The target was a MaoC-like domain-containing protein.

Target sequence: MPRYYFEDFKVGDAWVFGTWSLSKEEMLAFAREHDPQPIHADEAAAARTPFGGVIASGWQTTLRCIRMFVDGLMAETAGLASPGLDELRWHKPVRAGEVISARAEVIEVGESRSRPDRGRVHFLISGVDAGGEPVMSAKGFFFVARRPPAQP

Starting binder sequence: SLSPTERLAIFMAGLAKYLAETKGFSPEEVKKRMEELKEFFKKRGAYKGIEFDADNYVVKYRPNPETDKAAEEVLNSEEFKKFLE

Structure prediction before any mutation:
């Protein structure tokens, strides 16, 4: 049984899901498979750029934050699906060993006029560095079921 | 930039994960240490609107001007710096 339903989410609710980091090996493996730009996938080429070495693919930083959001909140929520993201930003490079905090915040809640059994919960999901600055942020919503009526 | 309450929330979640994953504390030991931290913050008014989920090591919080003021004072205090040791 889900722990959270639509009615449990209010604008301004926020969560910190803990921290993550990436090894260089993880970064290279992901980039070679999914995002093989030289700045992500090729140590020698990346060393010759202003970055001075490989930086993580933005997609990988995003998936790390999404995984923690799922594990810490959405796996216990009566979620019905998400139609995608409204916005995705990669604010800063992320390097091997860097510790990033994953967080989320409810920025909007909305009724569904055509589907009264659910609502929309709009999240800002972000990864923040040790200085508290965002490295990644994403905005999007999930359909979340309303709490079922009490059963006699 | 992060509010003082958010900085406390990040610290709590990070500490819980660190104790569990790096120091190898059992769930019971992590919970005990986090209760001590919770009481430290509560004594100083910095825990209003904050909830710690010991099963998932997640901190839920809401912005609150009174908590932000207290959290700022805690983050800058000598007592907190000693607690980090």
């Amino acid at each position: 049984m889900p722990r959270y339903y639509f009615e449990d989410f209010k604008v301004g609710d926020a969560w910190v899901f803990g921290t993550w980091s990436l090894s260089k090996e993880e970064m290279l493996a992901f980039a070679r498979e999914h995002d093989p730009q030289p700045i992500h996938a090729d140590e020698a080429a990346a060393a010759r750029t202003p970055f001075g070495g490989v930086i993580a693919s933005g997609w990988q930083t995003t998936l790390r934050c999404i995984r923690m959001f799922v594990d810490g909140l959405m796996a216990e929520t009566a979620g019905l699906a998400s139609p995608g993201l409204d916005e995705l930003r990669w604010h800063k490079p992320v390097r091997a060993g860097e510790v990033i905090s994953a967080r989320a915040e409810v920025i909007e809640v909305g009724e569904s006029r055509s589907r009264p059994d659910r609502g929309r919960v709009h999240f800002l999901i972000s990864g923040v560095d040790a200085g508290g600055e965002p490295v990644m942020s994403a905005k999007g919503f999930f359909f979340v079921a309303r709490r079922p009526p009490a059963q006699p | 930039s992060l509010s003082p309450t958010e900085r406390l929330a990040i610290f709590m979640a990070g500490l819980a994960k660190y104790l569990a994953e790096t120091k190898g504390f059992s769930p019971e030991e992590v919970k005990k240490r986090m209760e001590e931290l919770k009481e430290f913050f509560k004594k100083r008014g910095a825990y209003k609107g904050i909830e710690f989920d010991a099963d998932n090591y997640v901190v839920k919080y809401r912005p609150n001007p009174e908590t932000d003021k207290a959290a700022e004072e805690v983050l800058n205090s000598e007592e907190f710096k000693k607690f980090l040791e």

All structures were predicted, and every outcome was computed from them rather than measured.

## Mutant 1

Glu6Lys + Lys60His gave a predicted loss against the starting binder, which remained the parent sequence. The binder's Glu6, in helix 1, had formed a salt bridge with target Arg103, and its Lys60, in strand 2, another with target Asp13. Both disappeared, although His60 still lay against target Asp13 and Trp15. Poorer charge pairing was the likely cause, but neither mutation was tested alone.

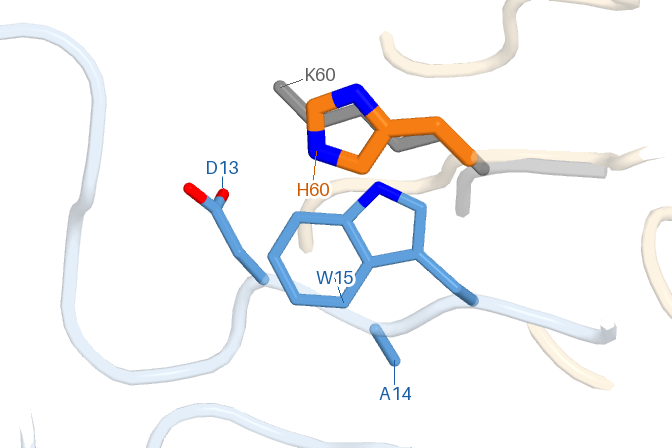
Lys60His is shown with the old side chain in gray, the new one in orange, and target Asp13, Ala14 and Trp15 in blue. Here and below, any dashes link polar atoms that lie close in one sampled model; the text follows the consensus of the predictions, so the two can differ.

## Mutant 2

Tyr61Asn caused a large predicted loss. From strand 2, the tyrosine had covered target Ala14, Trp15 and Val16, with a backbone hydrogen bond to Ala14 and another hydrogen bond to target Arg103. The mutant could not be placed reliably on the target, suggesting that a small polar amide could not replace the ring.

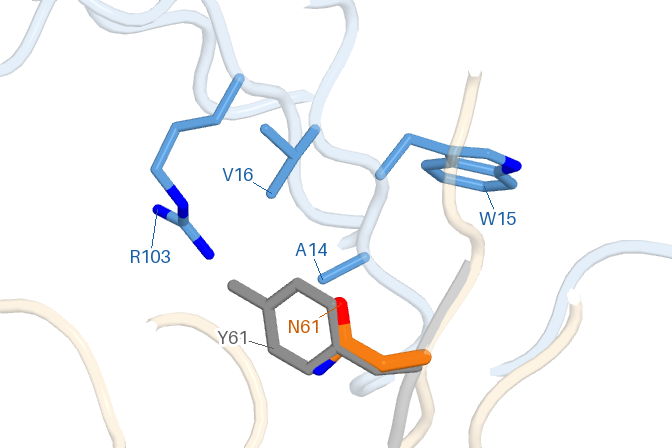
Tyr61Asn is shown with target Ala14, Trp15, Val16 and Arg103.

## Mutant 3

Lys17Arg brought a predicted gain and entered the parent sequence. The lysine in helix 1 had only grazed target Phe17 and Met68, whereas arginine hydrogen-bonded to the backbone of that phenylalanine, probably helped by its longer reach and additional donor groups. Binder Leu2 also picked up contact with target Val128.

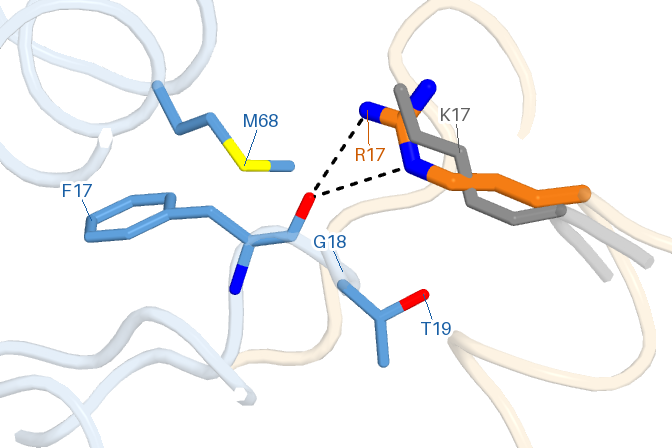
Lys17Arg appears beside target Phe17, Gly18, Thr19 and Met68.

## Mutant 4

Val59Leu + Lys60Arg led to a large predicted loss. Binder Val59 had paired its backbone with target Val16, next to the salt bridge from binder Lys60 to target Asp13. Although both mutations were chemically conservative, no dependable binding mode emerged, hinting that strand 2 was sensitive to side-chain shape.

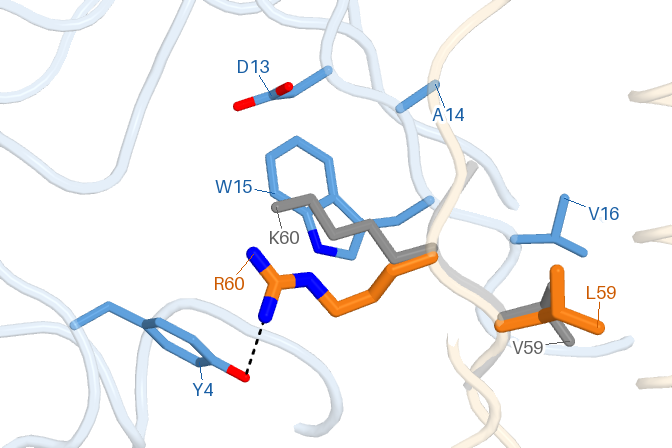
Val59Leu + Lys60Arg is shown with target Tyr4 and Asp13 through Val16.

## Mutant 5

With Leu2Tyr + Arg62Phe, the predicted loss was large. Near the binder's amino terminus, Tyr2 kept leucine's contacts with target Val128 and Gly132. In the loop after strand 2, Phe62 merely brushed target Asp13, with which arginine had formed a salt bridge. That missing charge pair seemed the likelier cause.

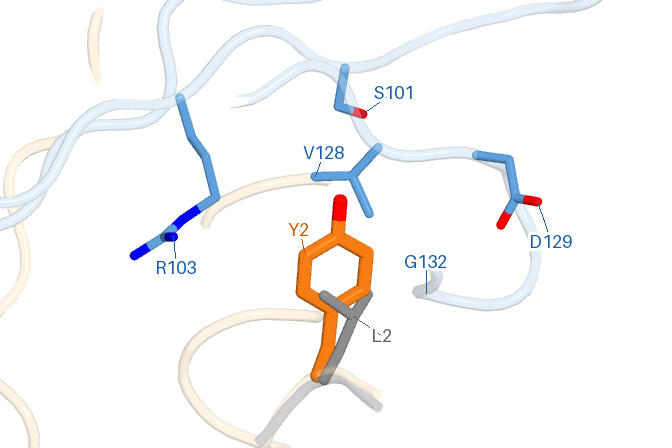
Leu2Tyr is shown among target residues including Arg103, Val128 and Gly132.

## Mutant 6

Arg17Lys + Tyr61Leu produced a predicted loss. Binder Lys17 hydrogen-bonded to the target backbone at Thr19 instead of Phe17. Leu61 held on to target Ala14 and Trp15 but lost Val16 and Arg103, and binder Lys60 lost its salt bridge. Because an earlier gain was reversed at the same time, the leucine's own effect was uncertain.

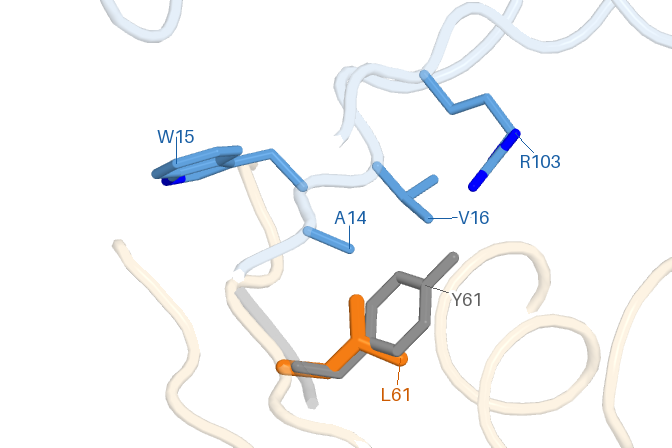
Tyr61Leu appears with target Ala14, Trp15, Val16 and Arg103.

## Mutant 7

Val59Glu resulted in a large predicted loss, with no reliable placement of the binder. Valine's hydrogen bond to target Val16 had used only backbone atoms, so the contacts did not explain the result. Possibly the hydrophobic, beta-branched valine supported strand 2 in a way that glutamate could not.

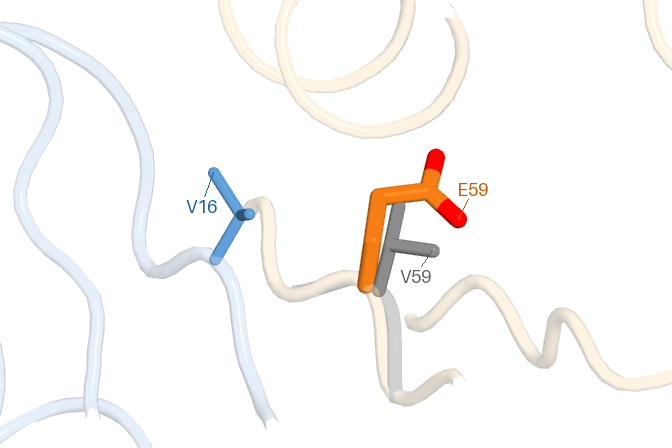
Val59Glu is shown beside target Val16.

## Mutant 8

Tyr61Phe + Phe80Leu yielded a predicted gain, and both mutations were carried forward. Binder Phe61 kept the backbone bond to target Ala14 and the packing against Ala14 and Trp15, while the hydrogen bond to target Arg103 was lost and appeared dispensable. Position 80, in binder helix 4, made no lasting target contact before or after. The contacts did not reveal which mutation helped.

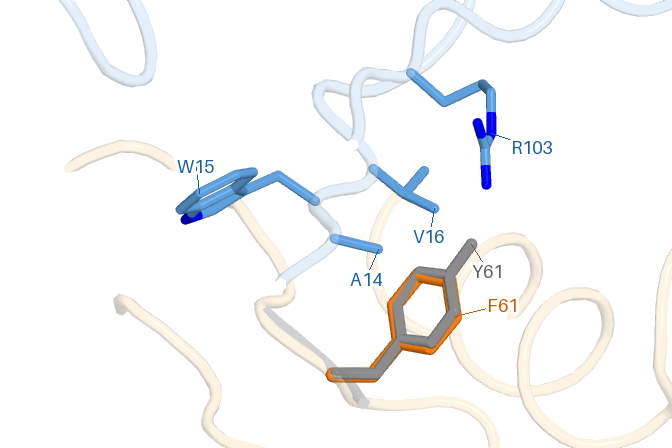
Tyr61Phe is drawn with target Ala14, Trp15, Val16 and Arg103.

## Mutant 9

Glu6Gln + Arg62Gln incurred a large predicted loss. The neutral amides removed the salt bridges to target Arg103 and Asp13, respectively. Gln62 still hydrogen-bonded to target Asp13 and touched Gly12, but binder Phe61 slipped off target Trp15. Polarity alone apparently could not replace charge at one or both positions.

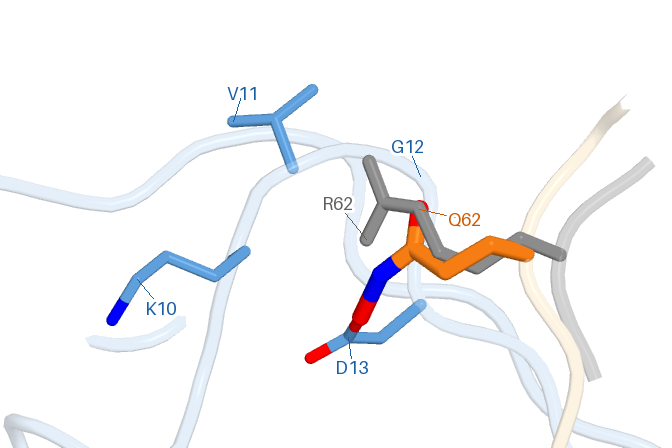
Arg62Gln is shown with target Lys10, Val11, Gly12 and Asp13.

## Mutant 10

For Lys48Pro + Asn76Lys, the result was a predicted loss. Neither binder position, one in a loop and the other in helix 3, consistently touched the target before or after. Binder Ala13 even gained contact with target Val16, so the interface offered no explanation.

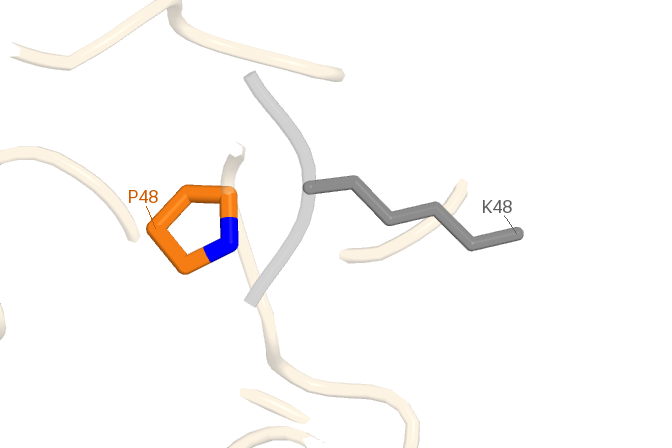
Lys48Pro is shown with the old binder superimposed on the new pose and no target residue near enough to draw.

## Mutant 11

Asp55Lys left predicted binding essentially unchanged and was not retained. The aspartate, in a binder loop, had no regular partner on the target, whereas lysine formed a salt bridge with target Glu76. Such a pair can contribute little when the cost of shedding water offsets the attraction.

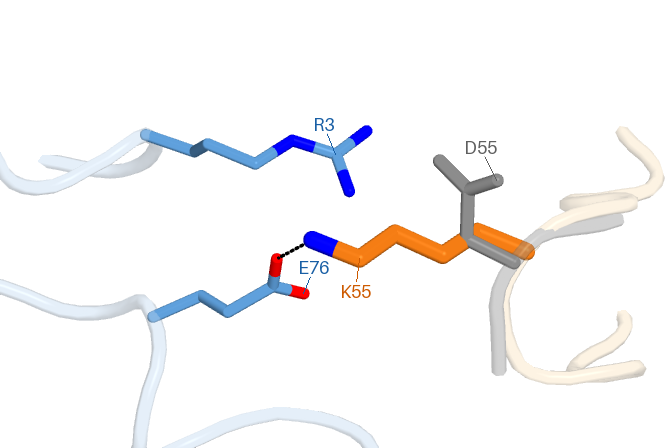
Asp55Lys appears with target Arg3 and Glu76.

## Mutant 12

Leu2Ile was about neutral in the prediction, and the parent sequence kept its leucine. Isoleucine still rested against target Gly132 but no longer against Val128, suggesting that the latter contact mattered little.

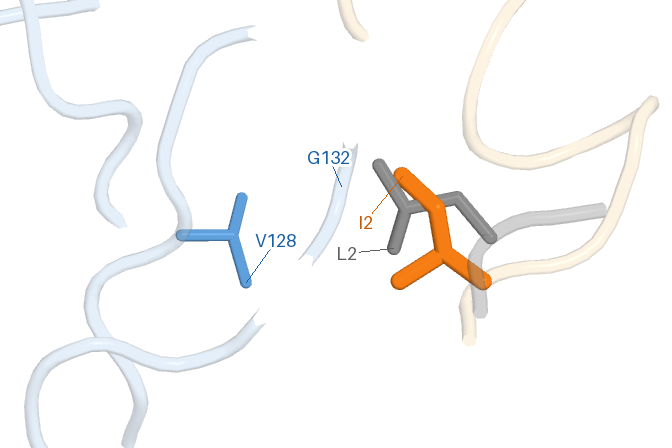
Leu2Ile is shown beside target Val128 and Gly132.

## Mutant 13

Leu2His + Ala13Leu registered a predicted loss. His2 preserved the contacts with target Val128 and Gly132, and Leu13, in helix 1, packed against target Val16, which alanine had hardly reached. However, binder Arg17 lost its hydrogen bond to the target backbone. The bulkier residue one helical turn away may have displaced it, although His2 could also have contributed.

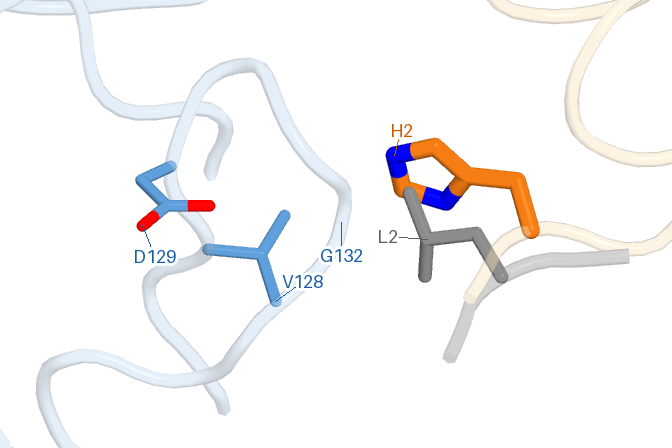
Leu2His is drawn with target Val128, Asp129 and Gly132.

## Mutant 14

Ile10Val + Phe61Asp suffered a large predicted loss, and no convincing complex was modelled. Binder Ile10, in helix 1, had leaned on target Val16, and binder Phe61 on target Ala14 and Trp15. Exchanging the ring for a carboxylate at this nonpolar patch probably mattered more than trimming the isoleucine.

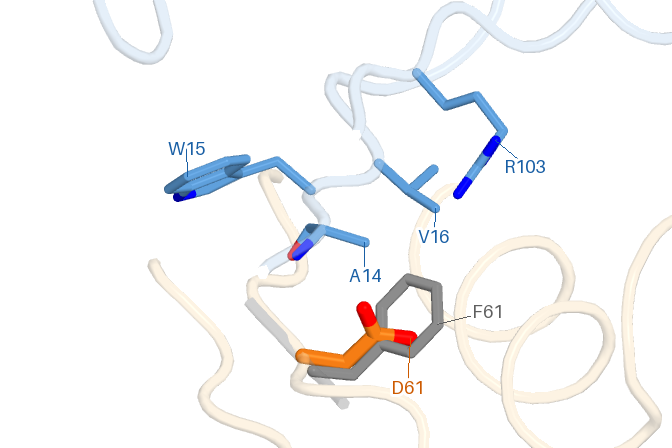
Phe61Asp is shown with target Ala14, Trp15, Val16 and Arg103.

## Mutant 15

Phe61Gln gave a large predicted loss. Without the ring against target Ala14 and Trp15, the binder's placement became uncertain. Asparagine, aspartate and glutamine had now all accompanied this result, pointing to a need for hydrophobic bulk at position 61.

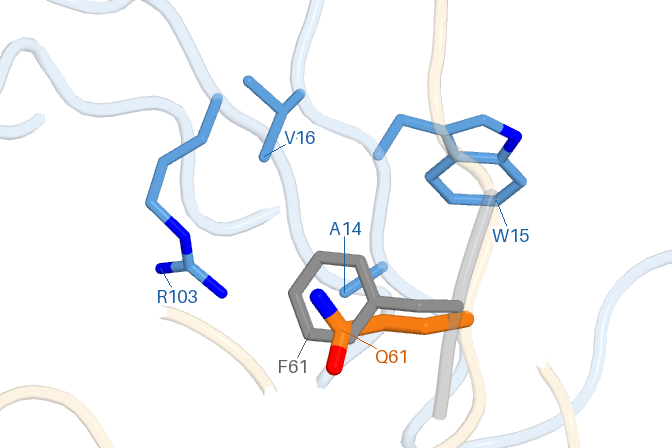
Phe61Gln appears beside target Ala14, Trp15, Val16 and Arg103.

## Mutant 16

Tyr47Gly + Asp55Lys delivered a predicted gain and became the parent sequence. Lys55 packed against target Glu76 and formed a salt bridge with it, despite the nearby positive charge of target Arg3, and binder Ala13 gained contact with target Val16. Since Asp55Lys alone had been neutral, Tyr47Gly appeared to matter, either by itself or in combination. That loop position made no persistent target contact, so its effect was presumably indirect.

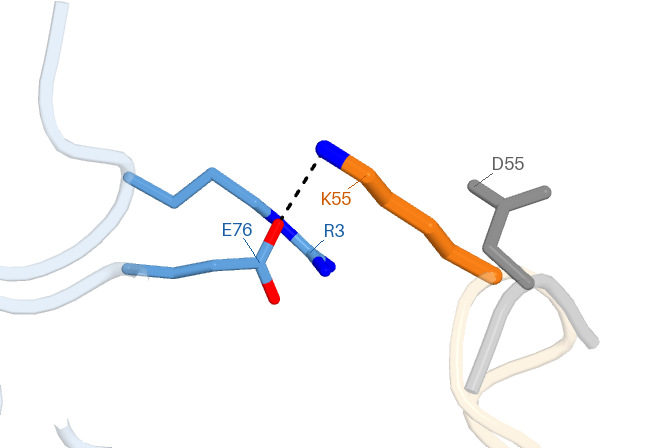
Asp55Lys is shown with target Arg3 and Glu76.

## Mutant 17

Ala9Met + Lys60Ile ended in a large predicted loss. Met9, in helix 1, spread across target Ala14, Trp15 and Val16, where alanine had only skimmed Val16. Ile60 kept contact with target Trp15 but gave up the salt bridge to Asp13, and binder Phe61 lost its packing against target Trp15 and Val16. The missing charge, crowding of the ring by methionine, or both could have been responsible.

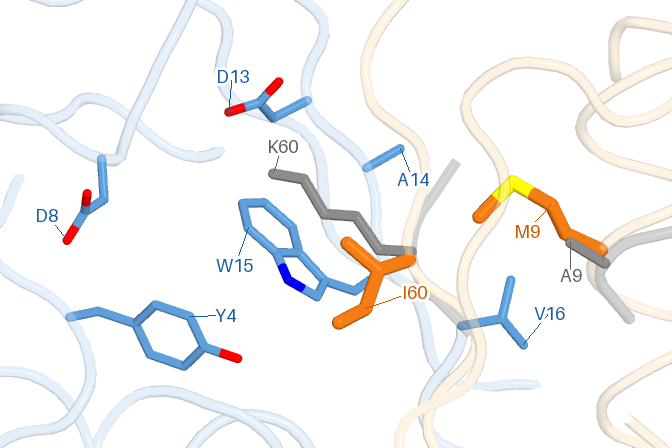
Ala9Met + Lys60Ile is drawn with target Tyr4, Asp8 and Asp13 through Val16.

## Mutant 18

Arg17Leu + Val59Leu showed a large predicted loss. Leu17 lacked arginine's hydrogen bond to target Phe17 and its contact with Gly18, while Leu59 preserved the backbone pairing with target Val16. The lost hydrogen bond was a plausible cause, but Val59Leu had now appeared in two large losses and could not be excluded.

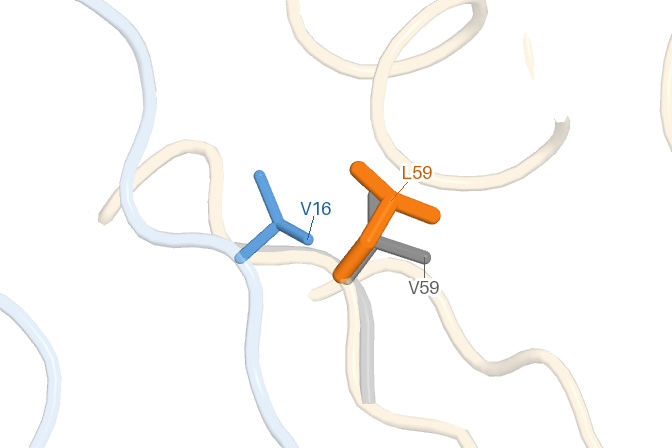
Val59Leu appears next to target Val16.

## Mutant 19

After Val58Glu, the predicted loss was large. This strand 2 valine had nestled against target Trp15, Phe17 and Gly72. The mutant sat differently on the target, with glutamate touching target Trp20 and forming a salt bridge with Arg64. The original hydrophobic site probably could not accommodate a charge.

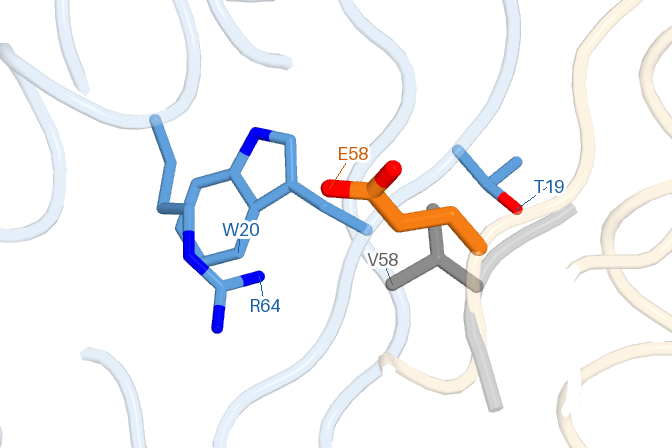
Val58Glu is shown with target Thr19, Trp20 and Arg64, the old binder superimposed on the new pose.

## What the predictions favored

Mutant 16 was the best design overall, a large predicted gain over the start with a confidently modelled interface. It carried Lys17Arg + Tyr47Gly + Asp55Lys + Tyr61Phe + Phe80Leu.

Final binder sequence: SLSPTERLAIFMAGLARYLAETKGFSPEEVKKRMEELKEFFKKRGAGKGIEFDAKNYVVKFRPNPETDKAAEEVLNSEELKKFLE

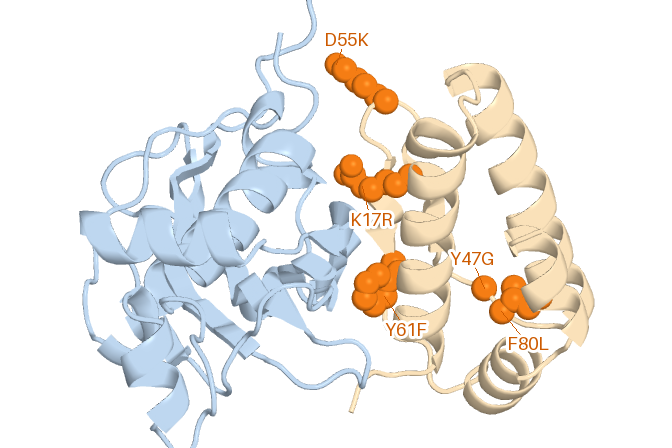
The final complex is shown with the target in pale blue, the binder in pale orange, and side chains that differ from the start as orange spheres.

The predictions favored a binder strand paired, through the backbones of residues 59 and 61, with target Val16 and Ala14. Along that strand they preferred valine at 58, against target Trp15 and Phe17, valine at 59, and an aromatic ring at 61, with no apparent need for a hydroxyl. In helix 1, binder Ile10 and Ala13 covered target Val16, and arginine at 17 outperformed lysine, reaching the backbone of target Phe17.

Around this core, the favored designs kept complementary charges: binder Lys60 and Arg62 for target Asp13, and binder Glu6 for target Arg103, although these positions were changed only in double mutants. The salt bridge from binder Lys55 to target Glu76 brought no predicted gain alone, and binder position 2 accepted leucine or isoleucine.

The predictions disfavored acidic residues at binder positions 58 and 59, amides or aspartate at 61, and combinations that removed the flanking salt bridges. They also suggested caution with extra bulk at 9, 13 or 59, which appeared only in double mutants with predicted losses.